# Tuning a nanobody against a HIT family protein

The target is a protein of the histidine triad (HIT) family, a group known for binding nucleotides.

Target sequence: MASIFTKIVQGEIPCHKIAENDNYFAFLDINPLTEGHTLVIPKKEVDYMFDLDDELLAGLHVFAKKVARALQKAVPCVRVGSCVMGLEVPHAHLHLIPFQMMSDMSFTNPKLNLTQDQLAEIAAKVRNHLDQ

Starting nanobody: QVQLVESGGGLVQAGGSLRLSCTASGRTISDFAVAWFRQAPGKERDRVSAITTSRGRTWYHDSVKGRFTISRDNAKNTVYLQMNSLKPEDTAVYYCAAGFAYGGGFDGRYDYWGQGTQVTVSS

Predicted complex (target, then binder):
Amino acid sequence: MASIFTKIVQGEIPCHKIAENDNYFAFLDINPLTEGHTLVIPKKEVDYMFDLDDELLAGLHVFAKKVARALQKAVPCVRVGSCVMGLEVPHAHLHLIPFQMMSDMSFTNPKLNLTQDQLAEIAAKVRNHLDQ
Amino acid sequence: QVQLVESGGGLVQAGGSLRLSCTASGRTISDFAVAWFRQAPGKERDRVSAITTSRGRTWYHDSVKGRFTISRDNAKNTVYLQMNSLKPEDTAVYYCAAGFAYGGGFDGRYDYWGQGTQVTVSS
């Protein structure tokens, strides 16, 4: 059965897309820790990030760097943090989390309750900063 | 795009059991985190149990641990809440709610709601 992220890539489930190429896809987390919290995924469905082959893993991070640079410009933050968790969705994904304080990076924090319109606006801002 | 229909509510004596069902249509239930909420008259709506779809992790409010069991049947596109050892304080309208199962674990958004099913526990 295809993962929810494969269904997002295929357009079966709606998302707030940031960027895409032949191998990778980036979109906003709908339960964000901070404004601009983004998921970056390989299109190839592999459960665990560290089971990706080296070329795919390396390319994911290079693609994520492009997204992170756009995030830094688009939303208020000191840095864009990154992590791998993977407890809920069996599809490798890298979190990019714009943060201002170390405590912002805790997955035990309450998630922001942003509307779909607010998420769409954030995604549009980030897209406007891609390729800069 | 997804509709959730609850069933299985009713009147039961204290100490009794009920099984609630939440059947999804329009989309596959396994795409969602699913939770049961309840609301008694004059009270806020509270989450009593939840199940994530991908790995089947479950959560229970302390007031129902050991008495309620959440489960999922993907073939029937249905989530169940087995409620045992019912108490009068469990009387409420029970709602099934769903949100796409990424980010947030049990504390993510629940964008889709059923209409509710009444559970009444008499002394």

The target's site combines a hydrophobic patch (helical I4, F5 and I8, with strand residues F27 and L39) and loops around N31 and E88. The nanobody approaches it with all three CDRs, and numbering is sequential along each chain, not by an antibody scheme. All structures and binding outcomes here are computed predictions, not measurements. Each step changes the best design so far, called the reference.

1. What does A101M/R109I do in CDR3? The variant is predicted to bind worse. The binder's R109 hydrogen-bonds to the backbone of target I30 and L114, and to N31 through its own backbone, whereas isoleucine only rests against target N113. M101, like the alanine before it, hardly meets the target. The lost hydrogen bonds are a likely cost.

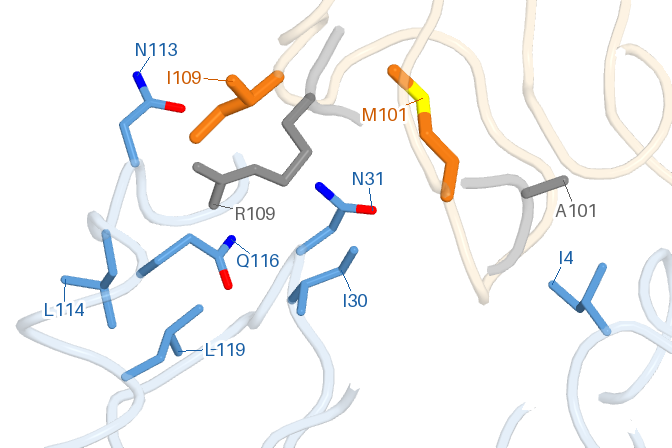
A101M/R109I near target I4, I30, N31 and L114, with old side chains gray, new ones orange and target residues blue. Throughout, dashed lines are the polar contacts of just the one model drawn; a bond that most other predictions lack is treated as absent in the text.

2. How does R27Y/T52N fare? It outperforms in silico and becomes the reference. In CDR1, tyrosine trades a hydrogen bond to target E12's backbone for packing on I13. In CDR2, asparagine hydrogen-bonds to the backbone of target E88, where threonine only packed, and the binder's R55 gains a bond to target V89's backbone. Either change could be responsible.

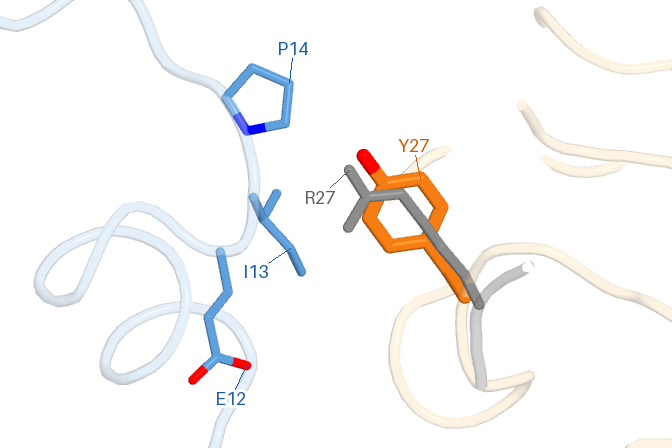
R27Y beside target E12, I13 and P14.

3. What comes of F100L/R109Y? It is expected to reduce affinity sharply, and no reliable pose emerges. In the reference, the binder's F100 lies against target I4, I13 and P14. Leucine offers less surface, and tyrosine cannot reproduce arginine's spread of hydrogen bond donors, but without a pose these remain guesses.

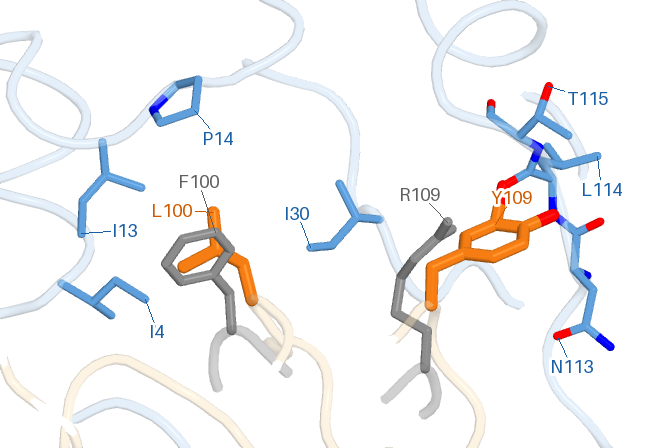
F100L/R109Y with target I4, I13, P14, I30 and L114.

4. Where does D31W/Y102L lead? This pair is predicted to bind much worse, and its placement is uncertain. It removes the salt bridge from binder D31 to target K7, along with the CDR3 ring that fills the patch of target I4, F5, I8, F27, I30 and L39. Either loss could matter.

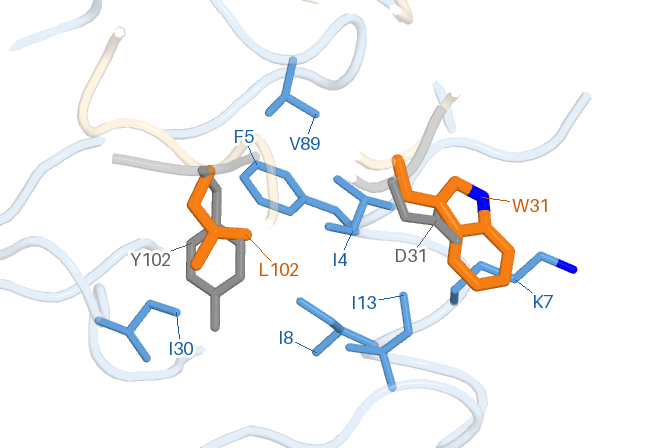
D31W/Y102L among target I4, F5, K7, I8 and I13.

5. What about F100M/Y102F? It underperforms badly in silico. The binder's F102 keeps the tyrosine's contacts, while M100 holds on to target I4 and I13 and exchanges P14 for I30. Binder D31 also slips off target I13. These small shifts explain little, though a flexible methionine may be a poor substitute for a flat ring.

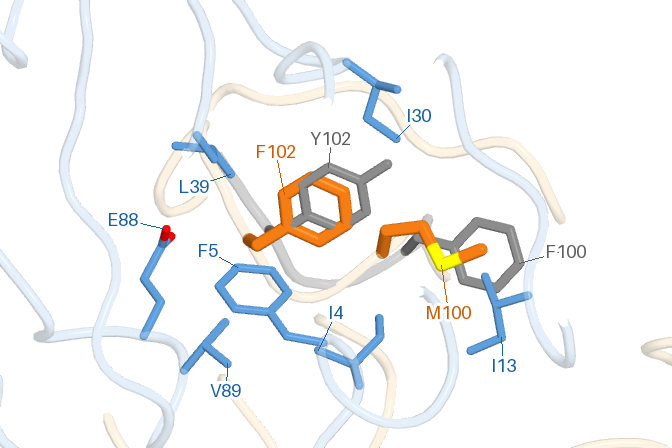
F100M/Y102F beside target I4, F5, I13, I30 and L39.

6. What happens with G103I/G105Y, at two CDR3 glycines? The variant is predicted to bind far worse. I103 reaches target D29 and H95, and Y105 reaches target F107 and K111. However, the backbone hydrogen bonds from binder positions 102 and 103 to target N31 disappear, as does R55's bond to target V89. The added bulk seems to unseat the loop.

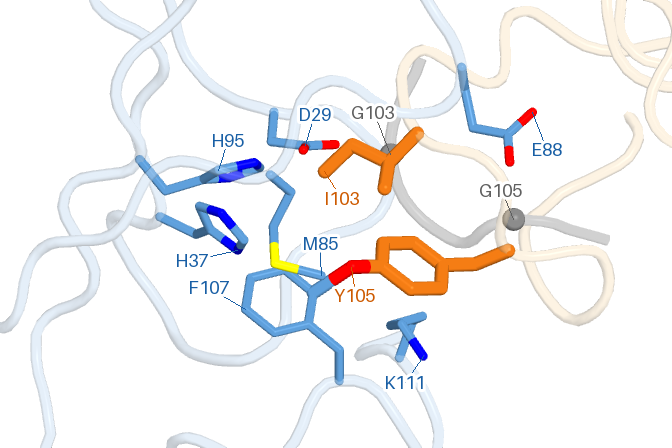
G103I/G105Y with target D29, H95, F107 and K111.

7. How does T28Q/R109H compare? It is expected to reduce affinity. The binder's T28 hydrogen-bonds to target K7, while glutamine finds no lasting partner. H109 bonds to target N31 and N113 but gives up arginine's links to the I30 and L114 backbone, perhaps because it is shorter.

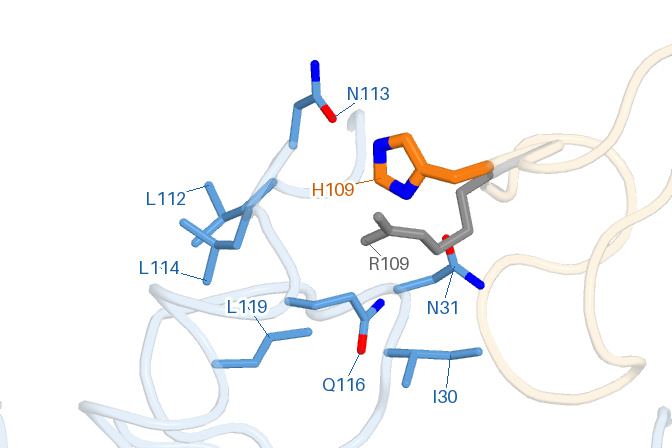
R109H near target I30, N31, N113 and L114.

8. What is the effect of R55Q/Y102K? The design underperforms heavily in silico, with no dependable pose. The binder's R55 forms a salt bridge with target D47 and hydrogen-bonds to the backbone of G86, L87 and V89. Glutamine drops that charge, while lysine brings one to the hydrophobic patch, so both changes are plausible culprits.

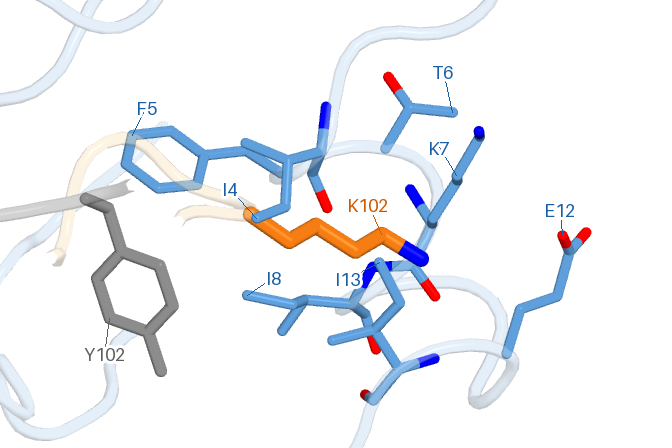
Y102K laid onto the earlier design's pose, near target I4, F5 and I8.

9. And Y27R/G103P? This variant is predicted to bind better and takes over as the reference. The restored R27 only grazes target E12 and I13. Proline nestles against target F5, L39, V89, H93 and H95 and keeps a backbone hydrogen bond to N31, although binder Y102 loses its own bond there and its contact with F5. Proline probably drives the gain by filling a hollow and stiffening CDR3, but it is not tested alone.

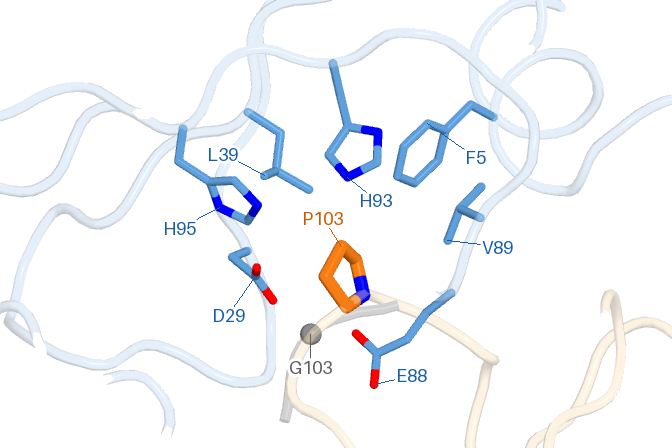
G103P among target F5, L39, V89, H93 and H95.

10. What follows from N52S/A101T? It is expected to reduce affinity greatly, and the complex cannot be modelled with confidence. In the current reference, binder N52 only brushes target E88, and A101 brushes target I4 and V89. Such light contacts do not explain the drop.

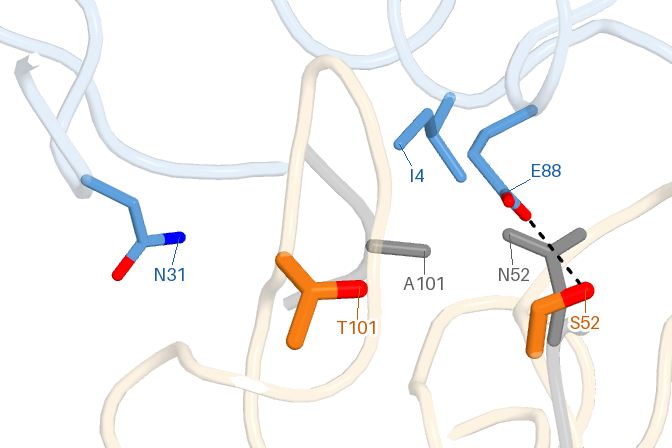
N52S/A101T near target I4, N31 and E88.

11. How does CDR3 take Y102W/G104R? The result is predicted to bind much worse. Tryptophan still occupies the hydrophobic patch, and R104 swaps glycine's backbone bond to target E88 for bonds to the backbone of target N31, F107 and N109. Meanwhile, binder P103 loses target F5, V89 and H93, suggesting that larger neighbors pry it from its seat.

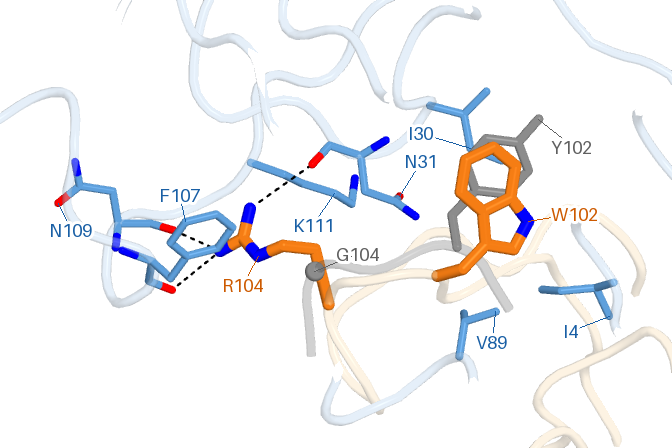
Y102W/G104R with target I4, I30, N31, F107 and N109.

12. What does P103L/G105M bring? It underperforms by a wide margin in silico. Leucine touches target H95 and F107 but abandons proline's contacts with F5, L39, V89 and H93 and its bond to N31. M105 packs on target E88, where glycine made a backbone hydrogen bond. Hydrophobicity alone appears insufficient at these positions.

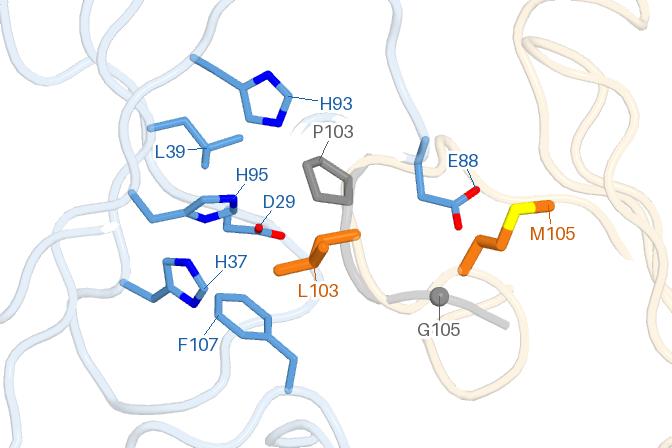
P103L/G105M near target L39, E88, H93, H95 and F107.

13. What about a polar pair at the same positions, P103K/G105N? It is predicted to bind far worse, and no trustworthy pose is found. Lysine would bring a long, charged chain to proline's compact seat, and asparagine may restrict a backbone shape that glycine allows.

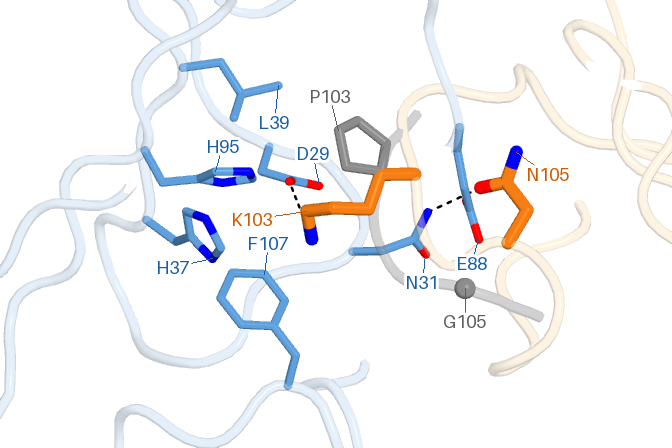
P103K/G105N beside target D29, N31, L39, E88 and H95.

14. How does CDR2 respond to N52T/R55N? The pair is expected to reduce affinity steeply. T52, like the asparagine, scarcely touches target E88. N55 merely skims target L87, losing the D47 salt bridge and the bonds to the G86 and L87 backbone. Since threonine is the starting residue at 52, losing the arginine looks the likelier cause.

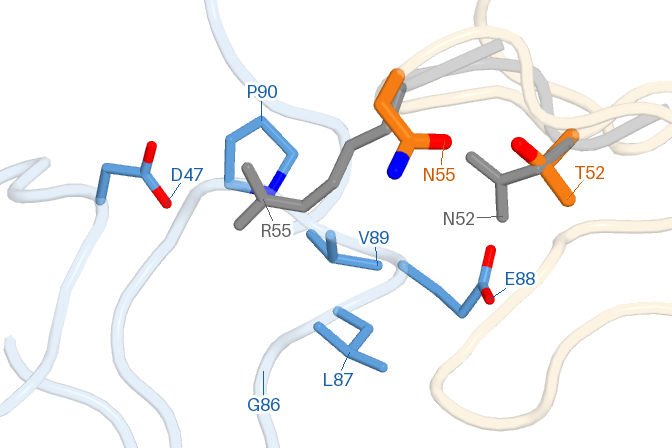
N52T/R55N with target D47, G86, L87 and E88.

15. Where does P103Q/G108Y land? It underperforms severely in silico. Glutamine hydrogen-bonds to target D29 and the N31 backbone but leaves proline's hollow. Y108 makes only glancing contact, and binder R109 loses its packing on target I30 and its bond to N31. The new polar contacts apparently fail to cover these losses.

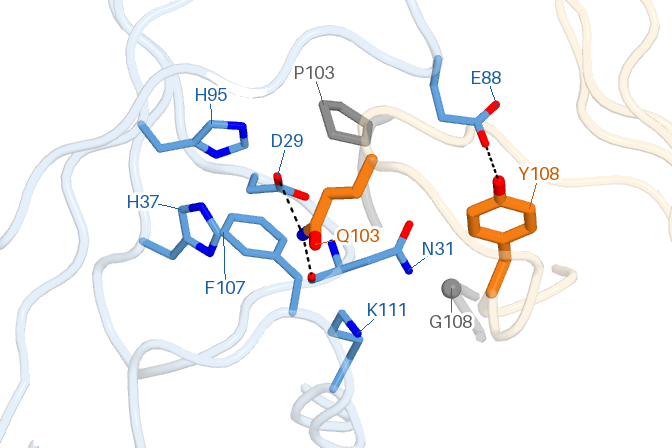
P103Q/G108Y near target D29, N31, E88 and F107.

16. What does A101M/G105K yield? The variant is predicted to bind much worse and has no convincing pose. Lysine might seem a match for target E88, but binder G105 meets that residue through its backbone, an arrangement a side chain could disturb. The share due to M101 is unknown.

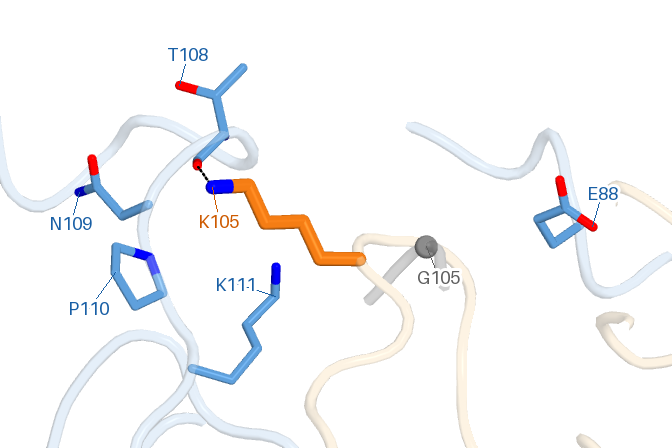
G105K near target E88, P110 and K111.

17. How does A101L/Y102F turn out? It is expected to enhance affinity and becomes the reference. F102 keeps the tyrosine's packing and adds target I4 and F5, while L101 lightly touches target I4, F5, E88 and V89. Binder G105 loses its bond to target E88, but N52 gains one and R57 forms a salt bridge there. Those E88 contacts also appear in steps 11 and 12, so snugger hydrophobic packing is the more persuasive explanation. Y102F's mixed showing suggests that step 5 reflects F100M or the earlier loop.

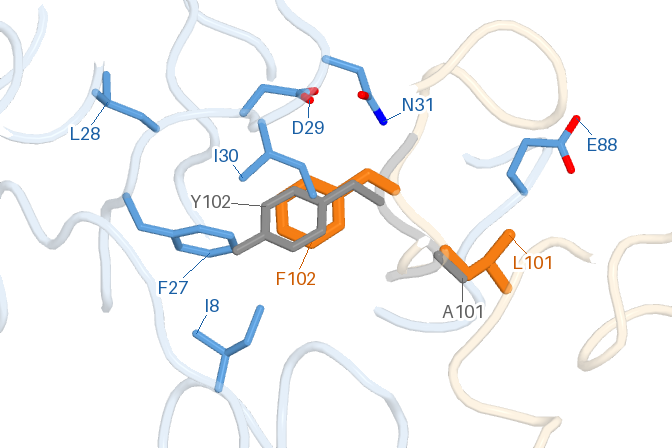
A101L/Y102F among target I8, F27, D29, I30 and E88.

18. What is the result of R27D/R55N? It is predicted to bind far worse, with an unresolved pose. Binder R55's bonds to target D47 and the G86–V89 loop are again the obvious loss. D27 may also be repelled by target E12, though the arginine it replaces makes little contact.

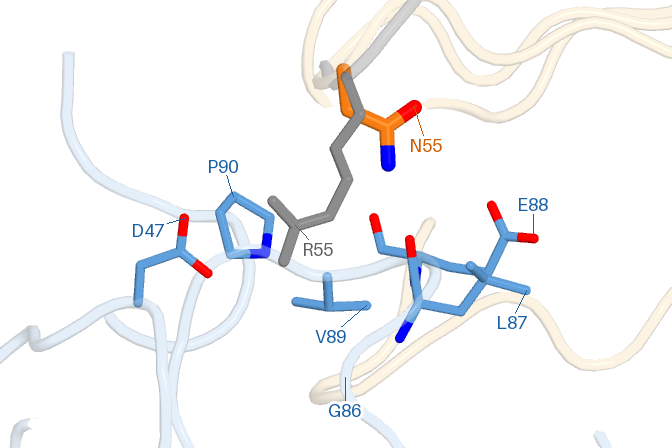
R55N laid onto the earlier design's pose, near target D47, G86, L87 and V89.

The best design comes from step 17. It carries T52N/A101L/Y102F/G103P relative to the start, has a confidently modelled interface and is predicted to bind far better.

Final nanobody: QVQLVESGGGLVQAGGSLRLSCTASGRTISDFAVAWFRQAPGKERDRVSAINTSRGRTWYHDSVKGRFTISRDNAKNTVYLQMNSLKPEDTAVYYCAAGFLFPGGFDGRYDYWGQGTQVTVSS

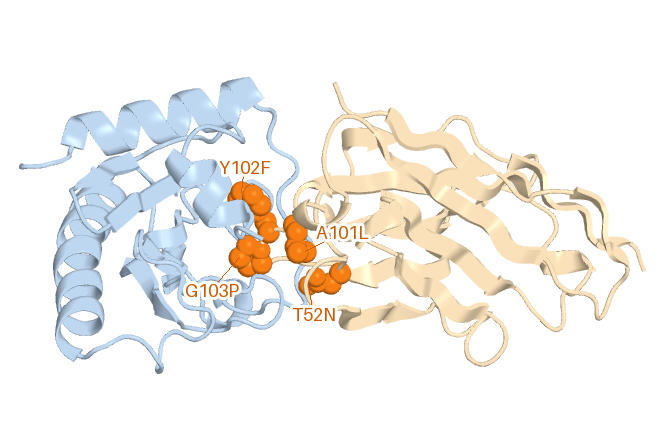
The final complex, with the target pale blue, the binder pale orange and side chains that differ from the start as orange spheres.

So what does this target want? Because changes come in pairs, individual preferences are inferences. The predictions favor a hydrophobic CDR3 core: phenylalanine at binder position 100 against target I4 and I13, leucine at 101, phenylalanine at 102 in the patch around target F5, I8 and F27, and proline at 103 against target L39, H93 and H95.

Around that core, they favor polar anchors. Binder R55 holds target D47 and the G86–V89 backbone, N52 and R57 engage target E88, D31 pairs with target K7, and R109 spans target I30, N31 and L114.

They disfavor replacing binder R55 or R109, losing the ring at 100 or 102, putting larger side chains at 103, and filling in the glycines at 104, 105 and 108. Extra contacts tend not to pay when they displace this core or its anchors.